# Side-chain replacements in a minibinder against a Pantoea TolA domain protein

The target is a cell envelope integrity protein from Pantoea that contains a TolA C-terminal domain. Its site comprises an exposed strand edge, the neighbouring helices and the flanking loops.

Target sequence: MKKTLTFICLILLAGCQTHTKQTPGKALSFPTALEIKNQCESETPQQVGSRELHVWMCQSVTAIESRFFDADKYQGKTCDIVITQPLGMQPTNVNAEGGDPALCTVALEATEQAINSGTFPMRPATLKDKFILHFAPEGG

Starting binder, 64 residues: RRRERFRRRAREARRRARSDEVVIVLEPRSDGSPSPALYDDDDDLIAYLFDRDDGDLWTLAEFL

Modelled complex:
């Protein structure tokens, strides 16, 4: 009986971080690297064997998606963004390698903004230094 | 449901990728819901696709 209201409140509580200013839509201001890190660490189970990789994935996805707008315009489209990120560094190469041209433009821009704002995380040693982001807005 | 759709798309992306590539699937949504890597309807983390060689992370919810 109370689950519907509690569920909504839990979503709002998860988004009620004072630094992130959570709303139902996209944030009006971008989250900081620290806010993203704290959120992702709280959401990741403690005893996973690859916890650093899980947190990194949460951080990278959160940083990029906070800068990605109008996802419904790209429903049914995909884009592959290839990233090279040496250990201890920000990415040194970011390229679109296939997909819808319009989606790839905004996906690349969101990725580059995450990097340039300093919110894209340093990668763990367990992640290869070259990897692919496969964008499929609204579930492709 | 959402996890199954995510896993199907991750498998498709992996088949297109070279065998040693790591692919991370992003499903941005216009309603501002968290990325699929955070939660689905069953409160499971939607996993990132990872290389399936030893110790892979095919679906994080399945390995927790």
């Amino acid at each position: 009986m109370k689950k519907t209201l509690t569920f909504i409140c839990l979503i709002l509580l998860a988004g009620c971080q004072t630094h992130t200013k959570q709303t139902p839509g996209k944030a009006l201001s971008f989250p900081t690297a620290l806010e993203i890190k704290n959120q992702c660490e709280s959401e990741t189970p403690q005893q996973v064997g690859s916890r650093e990789l899980h947190v990194w994935m949460c951080q990278s996805v959160t940083a990029i998606e906070s800068r990605f707008f109008d996802a419904d315009k790209y429903q049914g489209k995909t884009c592959d963004i290839v990233i090279t990120q040496p250990l201890g560094m920000q990415p040194t190469n970011v390229n679109a390698e296939g997909g819808d041209p319009a989606l790839c433009t905004v996906a690349l821009e969101a990725t580059e903004q995450a990097i340039n704002s300093g919110t894209f995380p340093m990668r763990p040693a367990t992640l290869k230094d070259k990897f692919i982001l496969h964008f499929a807005p609204e579930g492709g | 449901r959402r996890r199954e759709r995510f896993r199907r798309r991750a498998r498709e992306a992996r088949r297109r990728a070279r065998s040693d590539e790591v692919v991370i699937v992003l499903e941005p949504r216009s309603d501002g819901s968290p990325s699929p890597a955070l939660y689905d309807d069953d409160d499971d983390l939607i996993a990132y696709l990872f290389d399936r060689d030893d110790g892979d992370l095919w679906t994080l919810a399945e390995f927790l």

Initially, binder residues 22 to 26, in and just before the first strand, form backbone hydrogen bonds with target I132, H134 and A136. Each variant is made from, and compared with, the best design so far, called the parent. All structures and binding outcomes here are computed, not measured.

## V22→P and E27→D

These loop residues flank the binder's first strand: V22 lies against target L127 and F131, and E27 against G139. Following both replacements, the target is predicted to be bound far better than by the parent, and both are kept.

The pose shifts. P22 retains the valine's contacts and adds target K128, while D27 hydrogen-bonds with target E65 and the E138 backbone. Proline may stiffen the entry to the strand, although neither replacement is tested alone.

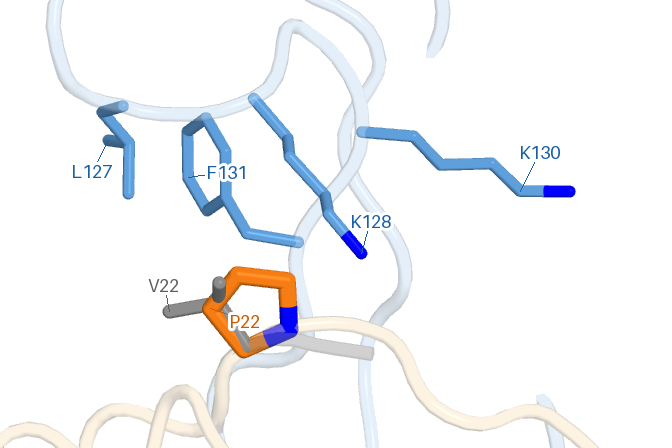
V22→P beside target L127, K128 and F131, with the old side chain gray, the new one orange and target residues blue. Only one of the repeated predictions is pictured each time, with dashes for its possible hydrogen bonds; some don't hold up in repeat predictions, and the text doesn't count them.

## E12→Q and V23→F

Binder E12, in the first helix, contacts target H134, and V23, in the first strand, contacts I132. Predicted affinity after these replacements stands far below that of the parent.

No reliable pose emerges, so contacts cannot explain the loss. Phenylalanine may be too bulky beside the paired strands.

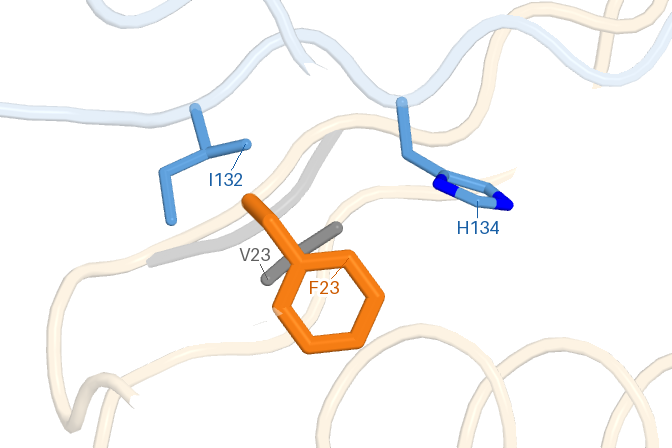
V23→F with target I132 and H134.

## R29→Y and S30→Y

In the binder loop after the first strand, R29 rests against target E138, and S30 against A71 and D72. The double replacement probably impairs binding severely, according to the prediction.

The binder can no longer be placed with confidence. Two aromatic rings, with the loss of a positive charge, may suit this acidic patch poorly.

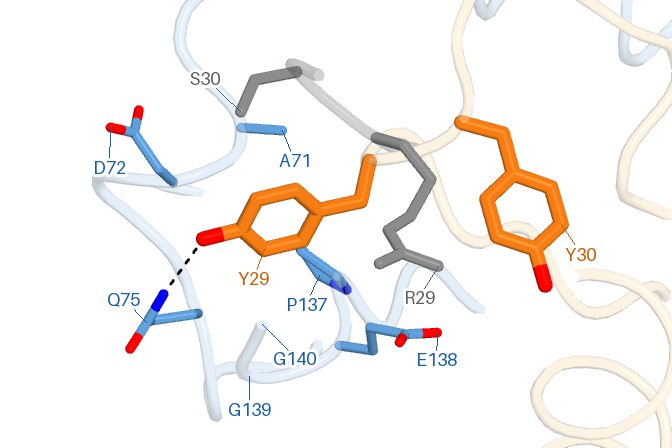
R29→Y and S30→Y with target A71, D72 and E138.

## P36→A and L49→Y

Binder P36, in the second strand, has no stable target contact, while L49, in the third, touches target L53, M57 and L127. The prediction for this pair is enhanced binding, and the variant becomes the parent.

In a shifted pose, Y49 lies against target C58 and V61, A36 grazes M57 and V61, and binder R9 gains a salt bridge to target E138. Tyrosine may fit the helix surface better, or removing proline may regularize the strand.

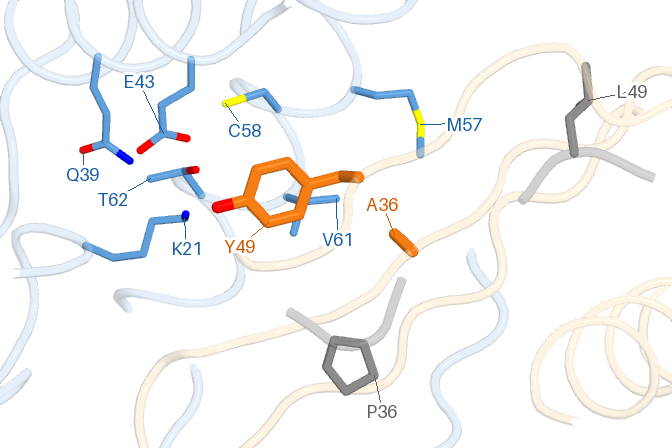
L49→Y and P36→A near target M57, C58 and V61, with the old binder overlaid on the new pose.

## V25→L and A47→L

Binder V25, in the first strand, grazes target H134, and A47, in the third, sits against L53 and H54. When placed in the parent, the leucines cause a large unfavorable shift in predicted binding.

L25 engages target H134 more fully and L47 adds M57, while binder R5 and R29 lose contacts near the target's C-terminus. The local gains do not explain the result, though added bulk may strain the fit.

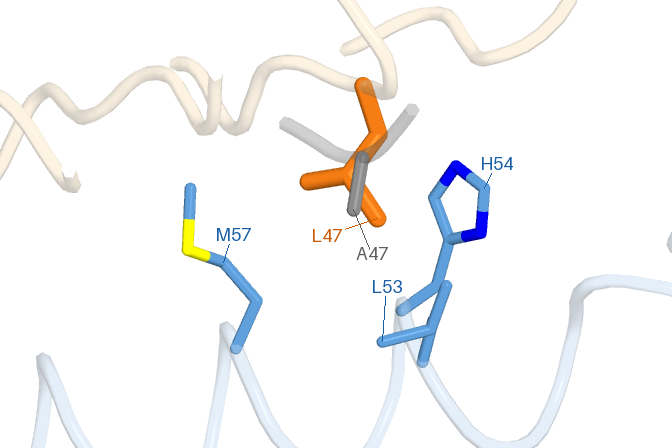
A47→L with target L53, H54 and M57.

## S19→P and G32→W

Both binder loop residues make only light contact, S19 with target I132 and G32 with K21 and T23. Following these replacements, the target is expected to be bound far worse than by the parent.

P19 has no stable contact, and W32 merely brushes target G25 and E65. The pose shifts, and binder R9 leaves target H134 and A136. Either adding proline or removing glycine could restrict a needed loop conformation.

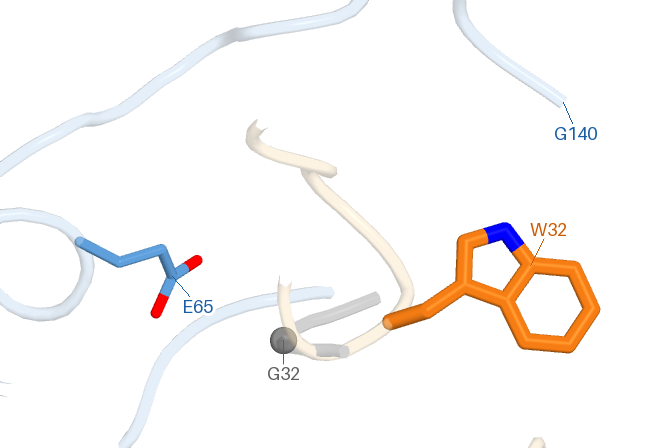
G32→W with target E65 and G140.

## R16→A and I46→Y

Binder R16, in the first helix, forms a salt bridge with target D80 and hydrogen bonds with T78 and the G98 backbone. Binder I46, in the third strand, touches target L53. Computed affinity after the replacements stands below that of the parent.

Y46 still contacts target L53, but A16 has no stable partner. Loss of the arginine's polar network is the likelier cause.

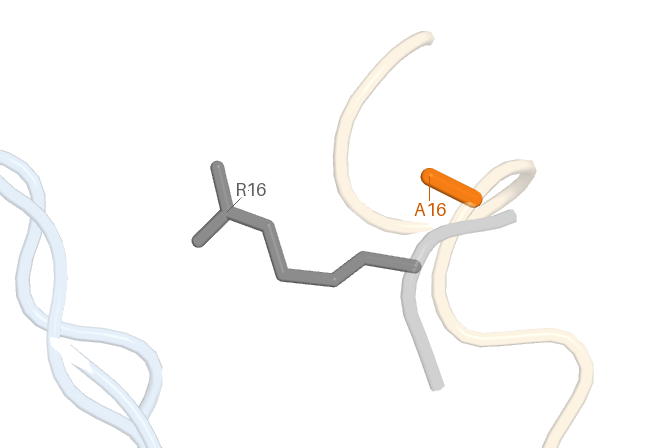
R16→A, with the old binder overlaid on the new pose and no target residue near enough to draw.

## R9→L and D27→P

Binder R9, in the first helix, lies across target H134 and A136 and pairs with E138, whose backbone hydrogen-bonds to binder D27. These replacements probably weaken binding greatly, as modelled.

The pose shifts, leaving L9 with only target H134 and P27 against E138 without the hydrogen bond. Nonpolar side chains seem poorly suited to holding this acidic loop.

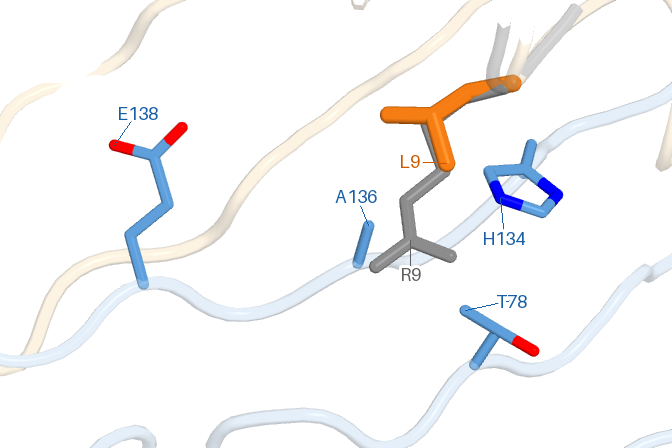
R9→L with target H134, A136 and E138.

## L26→N and G32→N

Binder L26 contacts target V61 and F135 while its backbone pairs with H134 and A136. Binder G32 lightly touches target K21 and T23. The predicted result is sharply reduced binding.

The binder adopts a different pose, in which N26 only grazes target E43 and N32 has no stable contact. A polar amide is plausibly costly to bury in the leucine's hydrophobic site, though losing the glycine may also matter.

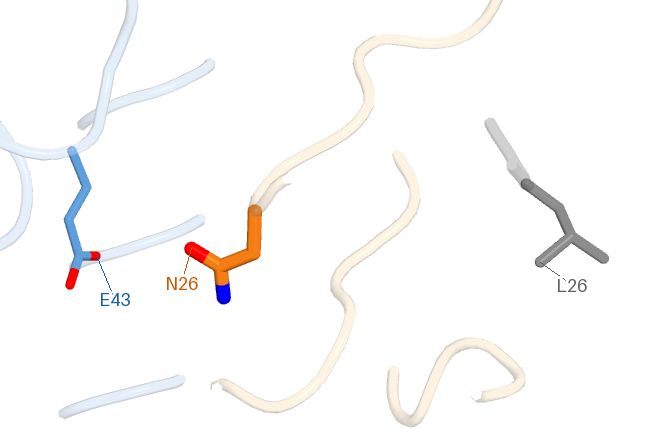
L26→N near target E43, with the old binder overlaid on the new pose.

## E21→S and Y49→W

Binder loop residue E21 forms a salt bridge with target K128 and touches K130 and I132, while binder Y49 covers target C58 and V61. Placed in the parent, these replacements leave predicted binding about where it was, and they are not kept.

S21 retains only target I132 and W49 only C58, but binder A17 and A36 gain packing. The salt bridge may be dispensable, or these gains may offset its loss.

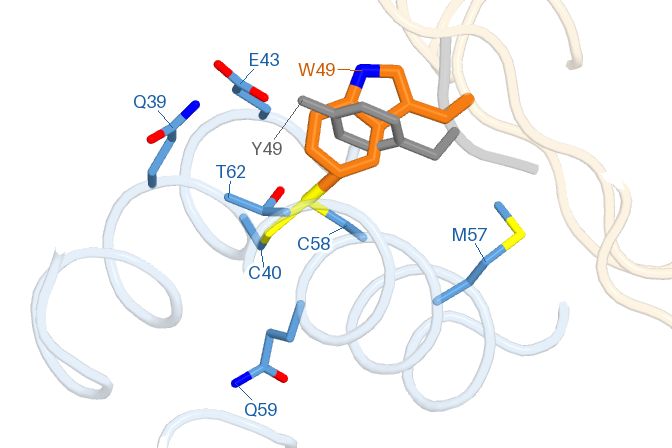
Y49→W with target E43, M57 and C58.

## P28→L and L38→M

Binder loop residue P28 meets target F68 and P137, and L38, in the binder's second strand, meets L53, M57 and L127. Following the replacements, the target is predicted to be bound about as well as by the parent, which is retained.

L28 contacts target E65, F68 and F135 and pairs with the E138 backbone. M38 keeps the leucine's partners and adds W56. Both sites appear to accept another flexible hydrophobic side chain.

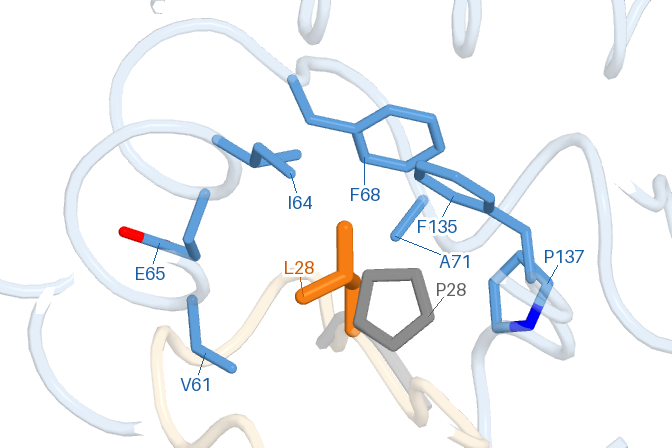
P28→L with target E65, F68, F135 and P137.

## A13→L and L38→F

Binder A13, in the first helix, touches target H134, while L38 occupies the patch formed by target L53, M57 and L127. Modelled affinity after these replacements stands far below that of the parent.

Both positions keep their partners, but the pose shifts, and binder R16 loses its hydrogen bond to target T78 and its packing against D80. Either larger side chain may displace the binder's helix.

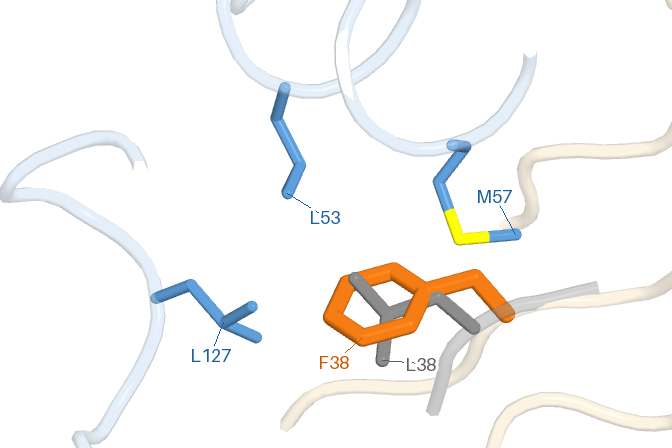
L38→F with target L53, M57 and L127.

## L26→M and A37→F

Binder L26 rests against target V61 and F135, and A37, in the second strand, grazes M57. The pair probably makes little difference to binding, as computed, and is not carried forward.

M26 preserves the leucine's packing and backbone hydrogen bonds, and F37 remains peripheral. Methionine appears to supply the hydrophobic reach that position 26 needs.

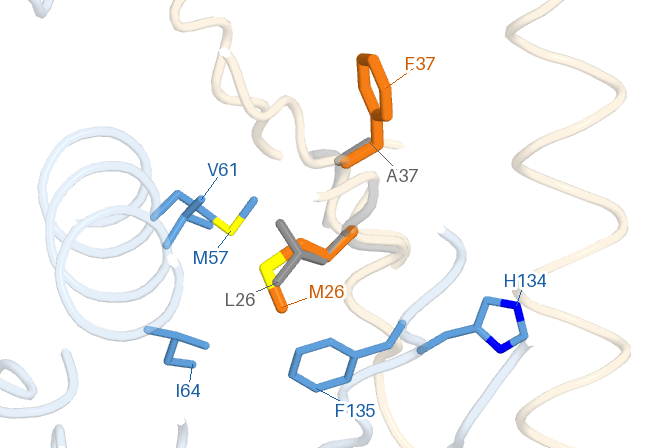
L26→M and A37→F with target M57, V61 and F135.

## S19→N and L38→Y

Binder S19 brushes target I132, and L38 contacts target L53, M57 and L127. The prediction here is much weaker binding.

N19 has no stable contact, Y38 loses target M57, and binder R9 and R16 lose contacts too. Together with the phenylalanine variant, this suggests that a rigid ring fits position 38 poorly, although both variants carry a second replacement.

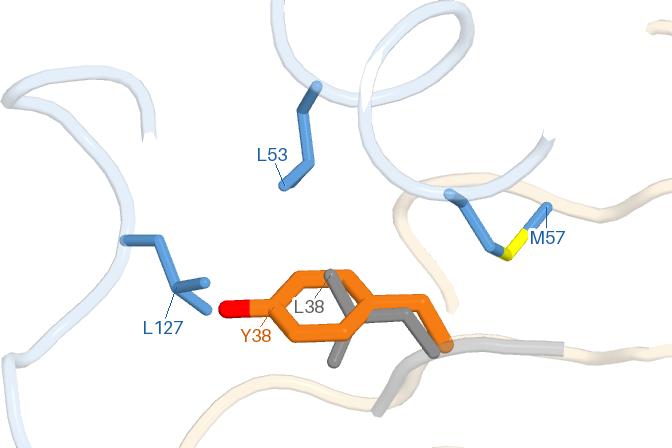
L38→Y with target L53, M57 and L127.

## D27→E and A47→G

Binder D27 touches target E138 and hydrogen-bonds to its backbone, while A47 sits against target L53 and H54. When placed in the parent, the pair shifts predicted binding favorably, and both replacements are kept.

Both new residues make only light contact, E27 with target E65, A136 and E138, and G47 with H54 and M57. Elsewhere, binder R16, A17 and P28 gain packing against target E97, I132 and E65, respectively. Glycine may let the binder settle closer, consistent with the poor result for the variant carrying L47, but its effect is not isolated.

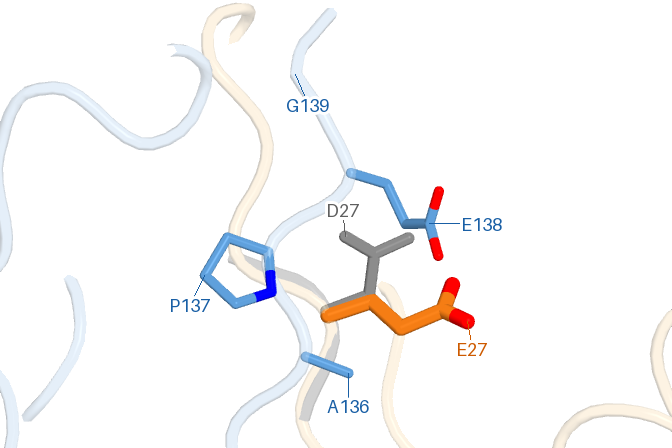
D27→E with target A136, P137, E138 and G139.

## E21→D and L26→I

Binder E21 pairs with target K128 and touches K130 and I132, while L26 now contacts target V61, L133 and F135. Following these replacements, the target is expected to be bound worse than by the parent.

D21 preserves the glutamate's contacts, whereas I26 keeps the backbone pairing but loses target V61. Isoleucine branches closer to the backbone and may reach the target helix less readily than leucine or methionine.

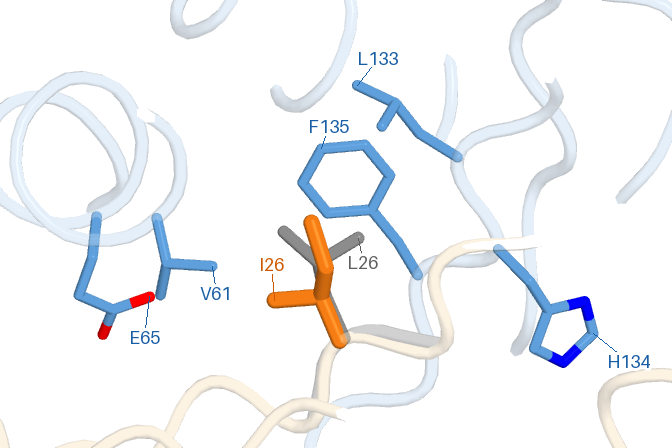
L26→I with target V61, L133 and F135.

## The final design and what the target favors

The best design overall carries V22→P, P36→A, A47→G and L49→Y, with position 27 back at its original glutamate. It is predicted to bind far better than the starting binder, and its interface is modelled with confidence.

Final sequence: RRRERFRRRAREARRRARSDEPVIVLEPRSDGSPSAALYDDDDDLIGYYFDRDDGDLWTLAEFL

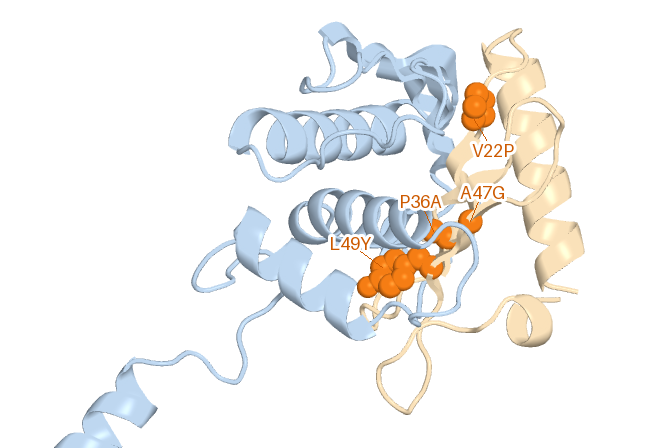
The final complex, with the target pale blue, the binder pale orange and side chains that differ from the start as orange spheres.

The predictions favor a binder that pairs its backbone with target I132, H134 and A136 and places hydrophobic side chains alongside, with binder I24 against target W56, F131 and L133. Leucine or methionine suits binder position 26, facing target V61 and F135, and position 38, facing target L53, M57 and L127. Around this core, the favored designs have arginine at 9 near target H134 and at 16 opposite D80, proline at 22, an acidic residue at 27, alanine at 36, a very small residue at 47 and an aromatic one at 49.

The predictions argue against asparagine or isoleucine at 26, rings at 23, 29, 30 or 38, extra bulk at 13, 25 or 47, and replacing binder R9, R16, S19 or G32. Because every variant pairs two replacements, each preference for a single position remains an inference.